# Side-chain changes in a minibinder against a type II restriction endonuclease

The target is a type II restriction endonuclease from Pseudomonas alkylphenolica: MAWNPHQGAFRTGLLKRWEKKCALTGLKNPNLLVASHIQAWALADNHARLDTDNGLLLATHIDRLFDCGLISFGEDGQLLISDDLAAEEHKILGLDQYTLIPTLSEGNRRYLEKHRKRFSFS

The starting design is a 76-residue minibinder: GSSSDRDDDRVKAFVLKIIKMLLNGEYKSMSKWVMKNNIRFIKRYAERAAKNGDNEEAAYLFKQYRRFKKILAKRQ

The predicted pose of the binder on its target:
């Protein structure tokens, strides 16, 4: 897939917005950070694809969990974990150490509502 | 009861979970990012409690906020 300059701006915006850290874990290593769309890129219109409110900066394993719907985030940023993820895996993945993502904008909340609905969290 | 009453109960339970983790000393294994976000959430809920007139609850929550804010500020 060819590099898309709008994807670069999206990542740059999220790095600034989330202080170069995973929103959930605080991981700082940029090699392990993903500019994740909340409403998936394939489902989003052109505005939402570039909207930094439609993004989270996430560690790679957190992004994978979020993207496939094994986790989501509540209206106040609280971590929600799907029943499809076994309790033993919560500890293996270190999810029991984390509670919330901070400082949600109104736009963040609207996109997260869509994510929760898509994956049957609420 | 309404769905907003259940949502308030869920948020209160979540705040109490955060406070329990911090009081049990789990902040020592938290990154500064995680700890900062947890104590800011306590403050936000304390402000909501004060606005609703729940002054005893608000006072308790602000006490926890100030306690852990001091601990966070001393971390390297």
């Amino acid at each position: 897939m060819a590099w898309n300059p709008h994807q670069g701006a999206f990542r740059t915006g999220l790095l600034k917005r989330w202080e170069k850290k995973c929103a959930l874990t605080g991981l700082k290593n940029p090699n392990l950070l993903v500019a994740s769309h909340i409403q998936a890129w394939a489902l989003a219109d052109n505005h939402a694809r570039l909207d930094t409110d439609n993004g989270l900066l996430l560690a790679t394993h957190i992004d994978r969990l979020f993207d496939c719907g094994l986790i989501s985030f509540g209206e106040d940023g609280q971590l929600l974990i799907s029943d499809d993820l076994a309790a033993e895996e919560h500890k293996i993945l270190g999810l029991d150490q984390y509670t919330l993502i901070p400082t949600l904008s109104e736009g963040n909340r609207r996109y997260l509502e869509k994510h929760r609905k898509r994956f049957s969290f609420s | 009861g309404s769905s907003s009453d259940r949502d308030d109960d869920r948020v209160k339970a979540f705040v109490l979970k955060i406070i329990k983790m911090l009081l049990n000393g789990e902040y020592k294994s938290m990154s500064k990012w995680v700890m900062k976000n947890n104590i800011r959430f306590i403050k936000r809920y304390a402000e909501r409690a004060a606005k609703n007139g729940d002054n005893e609850e608000a006072a308790y929550l602000f006490k926890q906020y100030r306690r852990f804010k001091k601990i966070l500020a001393k971390r390297q």

The site consists mostly of loops. Binder helix 1 lies against target Thr99, Leu100 and the strand residue Gln78, while helix 2 reaches target residues from Glu19 to Gly26, Asp76, and the loop from Tyr98 to Pro102. Every structure and binding outcome here is computed, not measured.

## p.Phe14Tyr/p.Phe41Glu/p.Arg44Glu

In the starting design, Phe14 rests against target Gln78, Thr99 and Leu100, Phe41 covers target Asp76 and Leu100, and Arg44 hydrogen-bonds to the Asp76 backbone. Predicted binding is much weaker for this mutant, which has no reliable pose. Two new carboxylates near Asp76 may be repelled, although no change is tested alone.

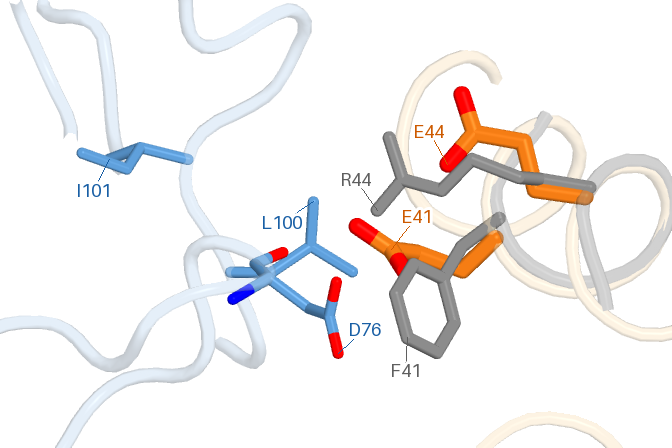
Changes p.Phe41Glu/p.Arg44Glu are overlaid on the earlier pose, with old side chains gray, new ones orange, and target Asp76, Leu100 and Ile101 blue. In every panel, a dashed line is a polar contact in that particular model; the description keeps to bonds found in a majority of the models.

## p.Asp7Arg/p.Trp33Phe

Asp7 in helix 1 has no stable contact, while Trp33 in helix 2 touches target Glu19, Lys21, Ala23, Gly26 and Pro102 and hydrogen-bonds to the target backbone. The pair is computed to be favorable and is carried forward. Arg7 forms a salt bridge with target Glu75, and Phe33 lies against target Lys21, Ala23, Thr25 and Gly26. The new charge pair may outweigh the lost hydrogen bonds.

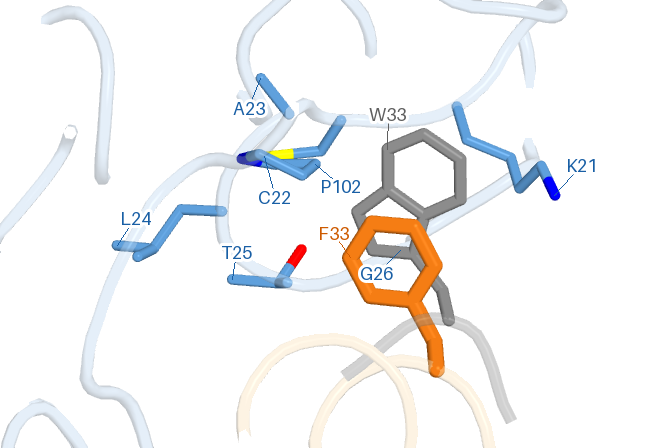
Change p.Trp33Phe is shown beside target Lys21 to Gly26 and Pro102.

## p.Asn37Tyr

Asn37 in helix 2 sits against target Pro102. Tyrosine is expected to reduce affinity sharply, and no dependable pose emerges. Its ring is probably too large for this position.

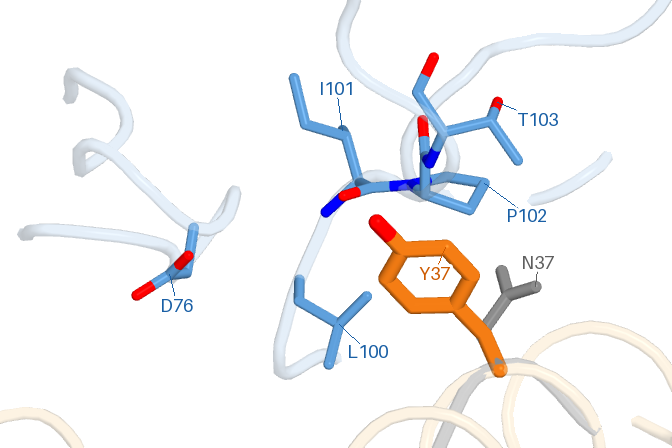
Change p.Asn37Tyr is overlaid on the earlier pose near target Asp76 and Leu100 to Thr103.

## p.Arg7Lys/p.Ser31Thr/p.Phe33Ser

Arg7 pairs with target Glu75, the loop residue Ser31 grazes target Thr25, and Phe33 covers the target loop around Ala23. These changes are predicted to destabilize the complex severely, leaving its arrangement uncertain. Loss of the aromatic ring is a plausible cause, as the other two changes are conservative.

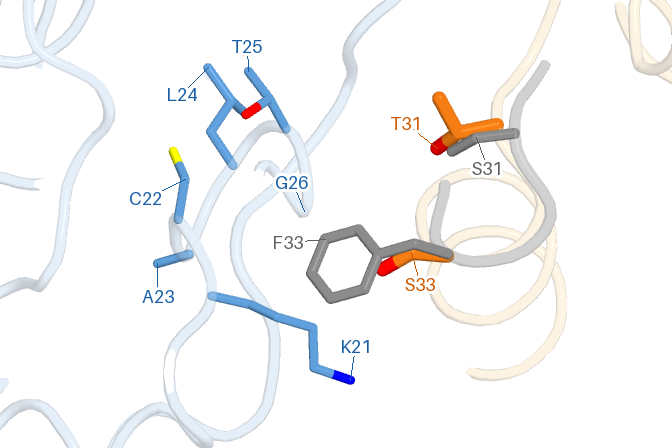
Changes p.Ser31Thr/p.Phe33Ser are overlaid on the earlier pose beside target Lys21 to Gly26.

## p.Asn37Met/p.Arg48Asn

In the best design so far, Asn37 meets target Pro102, and Arg48, further along helix 2, has no persistent partner. Predicted affinity is far lower, and the mutant cannot be placed reliably. As with tyrosine, a larger residue 37 may crowd the loop, though losing Arg48 could contribute.

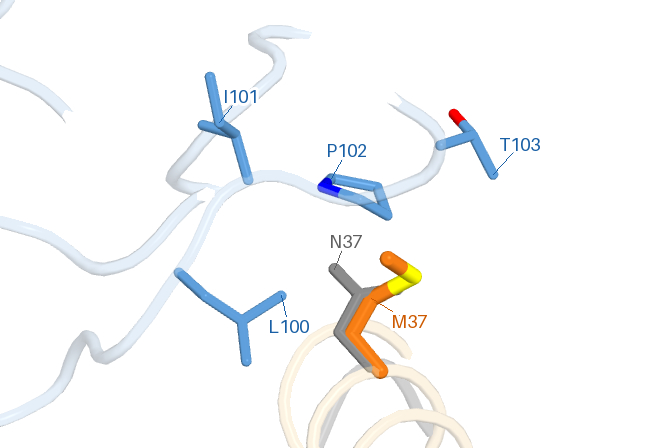
Change p.Asn37Met is overlaid on the earlier pose near target Leu100 to Thr103.

## p.Phe14Leu/p.Asn38Lys

Phe14 contacts target Gln78, Thr99 and Leu100, and Asn38 in helix 2 hydrogen-bonds to the same threonine. The combination is computed to be highly unfavorable, with no trustworthy pose. A long, charged lysine may replace the short amide poorly, but this mutant cannot separate the two changes.

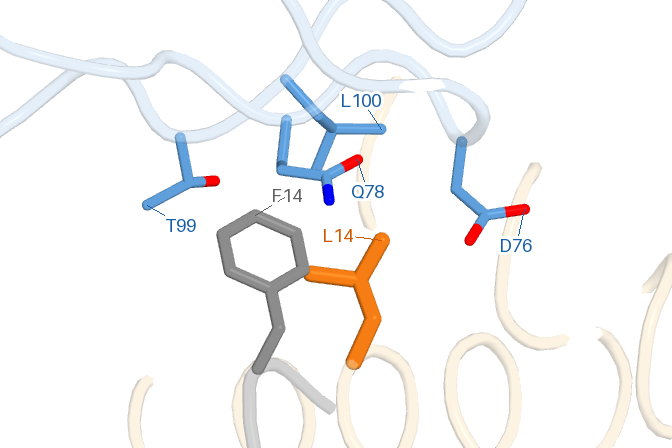
Change p.Phe14Leu is shown with target Asp76, Gln78, Thr99 and Leu100.

## p.Phe33Leu/p.Phe41Leu

Both rings belong to helix 2, with Phe33 on the target loop around Ala23 and Phe41 on target Asp76 and Leu100. With leucines, predicted binding is weaker. The binder docks differently, placing Leu33 on target Ser82 and Phe121, and Leu41 on target Gln78 and Thr99. One or both rings may therefore help set its orientation.

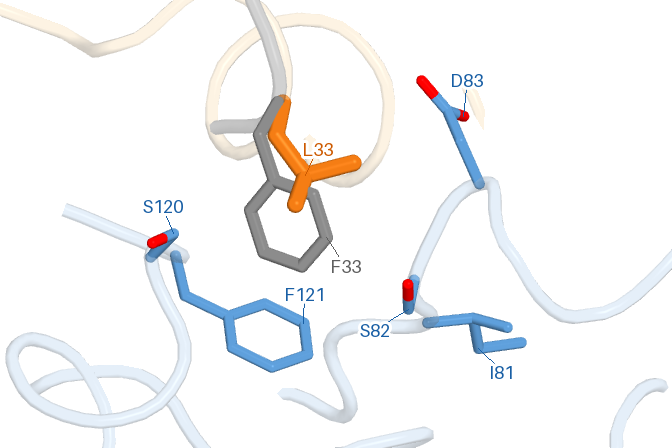
Change p.Phe33Leu is shown near target Ser82 and Phe121, with the old binder overlaid on the new pose.

## p.Arg10Tyr/p.Asn37His/p.Asn38Asp

Arg10 in helix 1 lacks a regular partner, whereas Asn37 and Asn38 meet target Pro102 and Thr99, respectively. The three changes are expected to reduce affinity greatly. No convincing pose is available to explain this, but added bulk at 37 or a charge at 38 could disturb the fit.

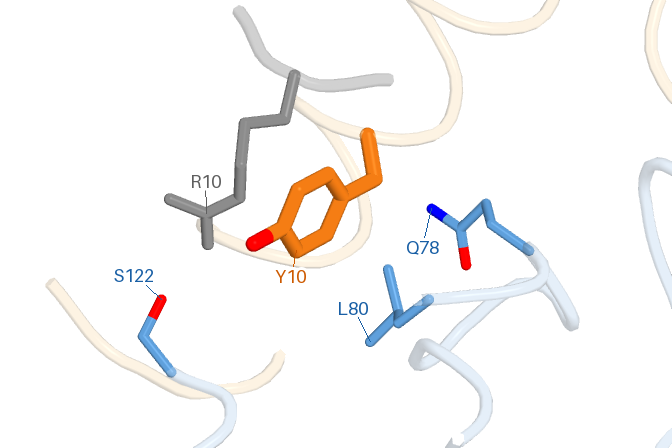
Change p.Arg10Tyr is overlaid on the earlier pose near target Gln78, Leu80 and Ser122.

## p.Arg7Asn

Arg7 holds a salt bridge to target Glu75. Predicted affinity is lower with asparagine, which only brushes target Glu75, Asp76 and Gln78, although binder Arg40 and Arg44 gain contacts with target Pro102. This single change suggests that the acidic loop prefers a long, positive side chain.

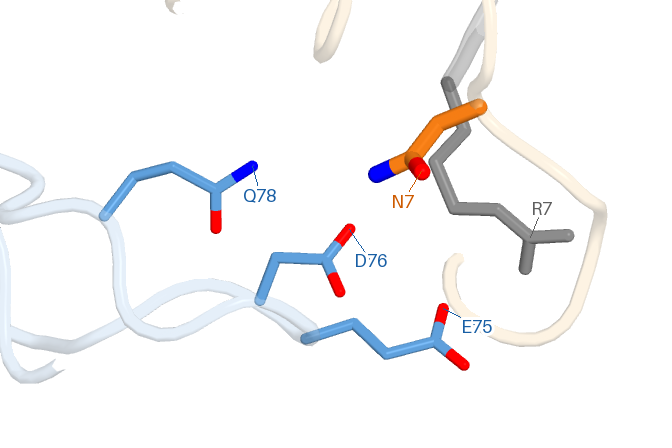
Change p.Arg7Asn is shown with target Glu75, Asp76 and Gln78.

## p.Asn52Lys/p.Lys69Ala

Neither Asn52 in helix 2 nor Lys69 in helix 3 consistently touches the target. The changes are predicted to stabilize the complex, and both are kept. The new residues make no lasting contact either, so the interface does not explain the gain.

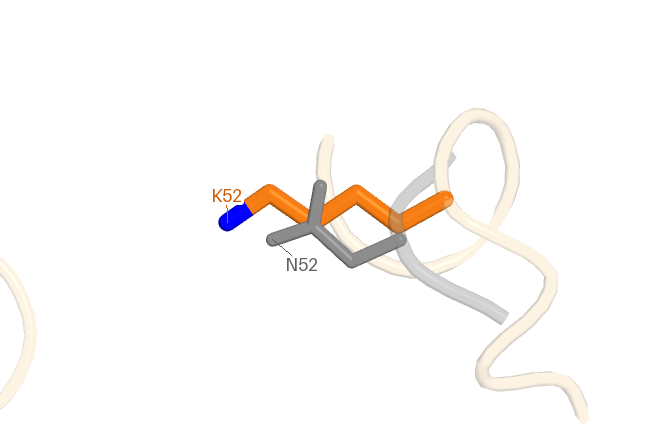
Change p.Asn52Lys is shown, with no target residue near enough to draw.

## p.Val11Ser/p.Asn38Gln

Val11 in helix 1 skims target Asp76 and Gln78, and Asn38 hydrogen-bonds to target Thr99. This pair is computed to be unfavorable. Yet Ser11 hydrogen-bonds to both Asp76 and Gln78, and Gln38 retains the Thr99 bond. The longer amide may fit less well, or the approach of binder Arg7 and Arg10 to target Arg109 and Arg116 may carry a cost.

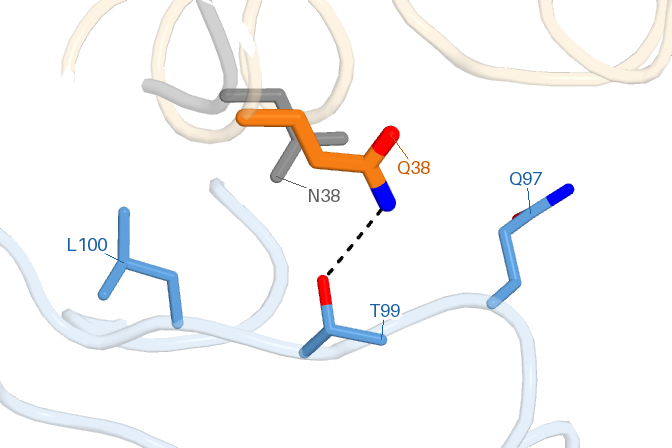
Change p.Asn38Gln is shown with target Gln97, Thr99 and Leu100.

## p.Asp5Glu/p.Val11Ser/p.Ile19Val

Within helix 1, Asp5 and Ile19 have no stable target contacts, and Val11 lightly touches target Asp76 and Gln78. Predicted binding is stronger, making this the best design so far. Ser11 hydrogen-bonds to Asp76, while Glu5 and Val19 remain unengaged. A hydroxyl plausibly suits this polar patch, though its effect is not isolated. The result also casts suspicion on Gln38 in the preceding mutant.

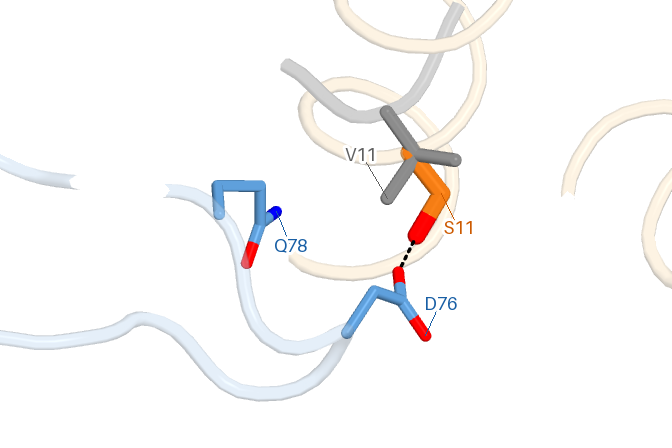
Change p.Val11Ser is shown with target Asp76 and Gln78.

## p.Phe14Leu

Phe14 still lies across target Gln78, Thr99 and Leu100. Leucine is expected to enhance affinity and is retained. It gives up only Leu100, while binder Ser11 gains a hydrogen bond to Gln78 and binder Arg10 reaches target Leu80, albeit near target Arg116. The smaller side chain may let helix 1 settle more closely. The earlier p.Phe14Leu/p.Asn38Lys result thus probably reflects the lysine, although the backgrounds differ.

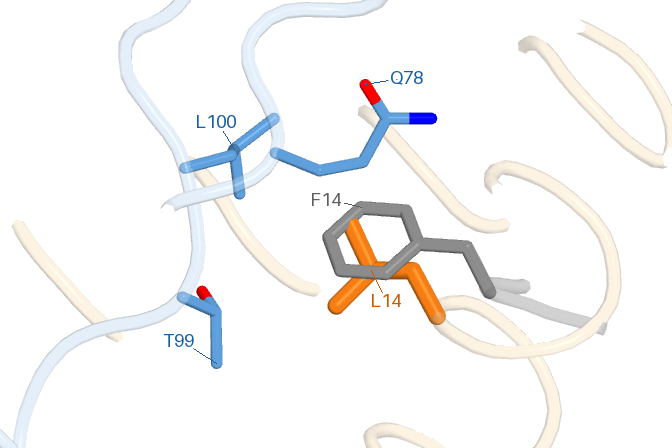
Change p.Phe14Leu is shown with target Gln78, Thr99 and Leu100.

## p.Leu14Thr/p.Asn38Trp

Leu14 contacts target Gln78 and Thr99, and Asn38 hydrogen-bonds to the latter. The mutant's predicted affinity is much lower. Thr14 reaches only Gln78, while Trp38 both touches and hydrogen-bonds to Thr99. Reduced hydrophobic packing at 14 or excess bulk at 38 may be responsible.

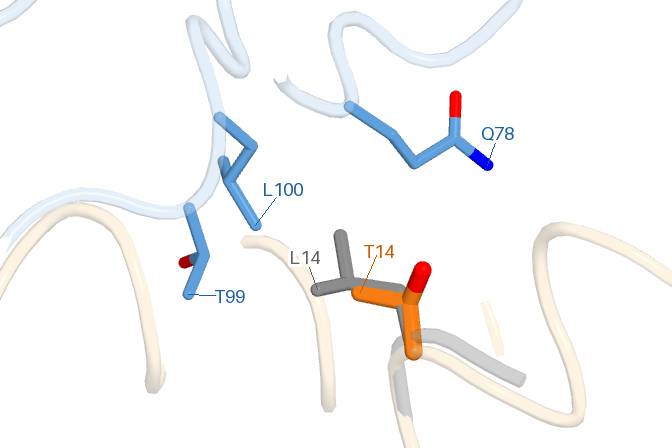
Change p.Leu14Thr is shown with target Gln78, Thr99 and Leu100.

## p.Arg7Asp/p.Ser11Val/p.Phe33Trp

These changes restore three starting residues. Arg7 by now touches target Glu75 and pairs with target Asp76, Ser11 bonds to target Asp76 and Gln78, and Phe33 covers the target loop around Ala23. The reversal is predicted to destabilize the complex greatly. Trp33 recovers its backbone hydrogen bonds, but Asp7 disengages and Val11 only grazes Asp76. Extra contacts around the tryptophan apparently cannot compensate for losses at the acidic loop.

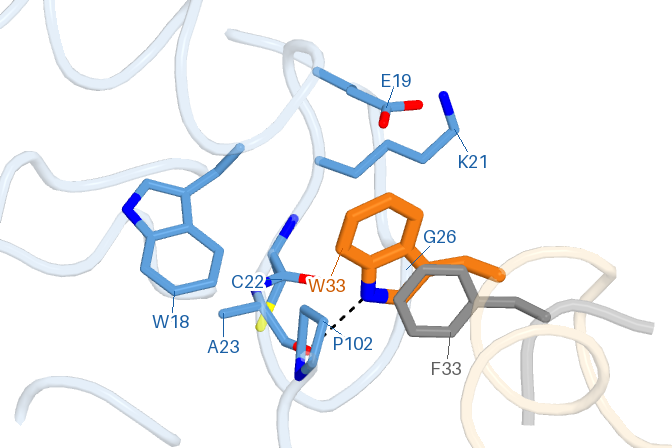
Change p.Phe33Trp is shown with target residues including Glu19, Lys21, Cys22, Ala23 and Pro102.

## p.Arg6Glu/p.Leu14Glu/p.Asn38Gln

Arg6 in helix 1 leans on target Ser122, Leu14 meets target Gln78 and Thr99, and Asn38 bonds to that threonine. Predicted binding is far weaker, and the pose is unresolved. Burying a carboxylate at 14 is a likely penalty, to which the other changes may add.

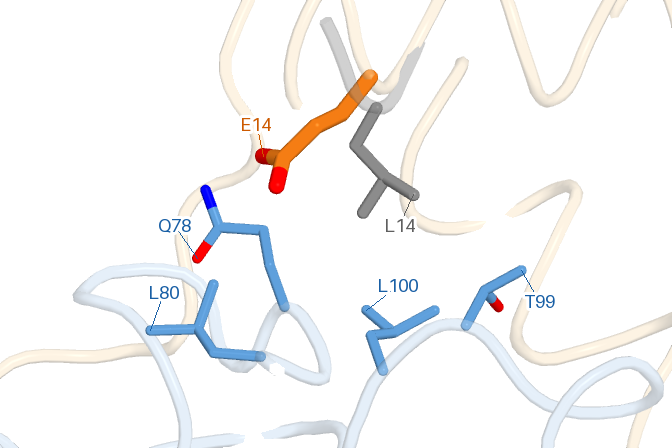
Change p.Leu14Glu is overlaid on the earlier pose near target Gln78, Leu80, Thr99 and Leu100.

## p.Ile18Pro/p.Arg48Ile

Ile18 in helix 1 rests on target Thr99, and Arg48 now forms a salt bridge with target Asp76. Replacing them is computed to be strongly unfavorable. The pose shifts: Pro18 touches target Thr99 and Leu100, the salt bridge disappears, and binder Arg7 and Arg10 lose their packing against target Glu75 and Leu80. Proline may distort the helix, and the missing charge could also matter.

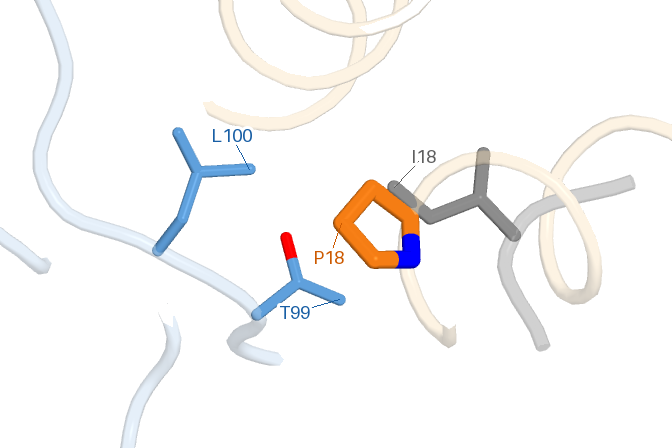
Change p.Ile18Pro is shown with target Thr99 and Leu100.

## The final design and what the target favors

The best design overall carries p.Asp5Glu/p.Asp7Arg/p.Val11Ser/p.Phe14Leu/p.Ile19Val/p.Trp33Phe/p.Asn52Lys/p.Lys69Ala. Its predicted binding is much stronger than that of the starting design, and its interface is modelled with confidence.

Its sequence is: GSSSERRDDRSKALVLKIVKMLLNGEYKSMSKFVMKNNIRFIKRYAERAAKKGDNEEAAYLFKQYRRFAKILAKRQ

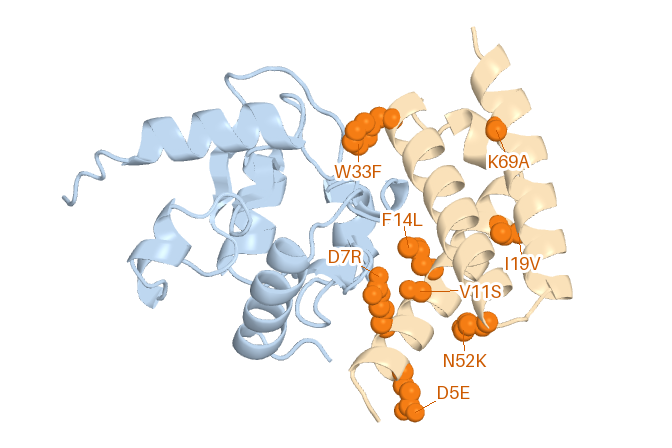
The final complex is shown with the target pale blue, the binder pale orange, and side chains that differ from the start as orange spheres.

The predictions favor positive and polar side chains facing target Glu75 and Asp76. Binder Arg7, Arg10 and Arg48 form salt bridges there, with Arg7 the best supported, and Ser11 adds hydrogen bonds. Around target Thr99, they favor hydrophobic Leu14 and Ile18, with leucine preferred to phenylalanine at 14.

On helix 2, the favored designs keep Phe33 against the target loop from Lys21 to Gly26, Phe41 against target Asp76 and Leu100, and compact asparagines at 37 and 38 against target Pro102 and Thr99. The predictions argue against larger residues at 37 or 38, nonaromatic residues at 33 or 41, acidic residues facing the acidic loop, threonine or glutamate at 14, and proline in helix 1, although most of these cautions rest on mutants with several changes.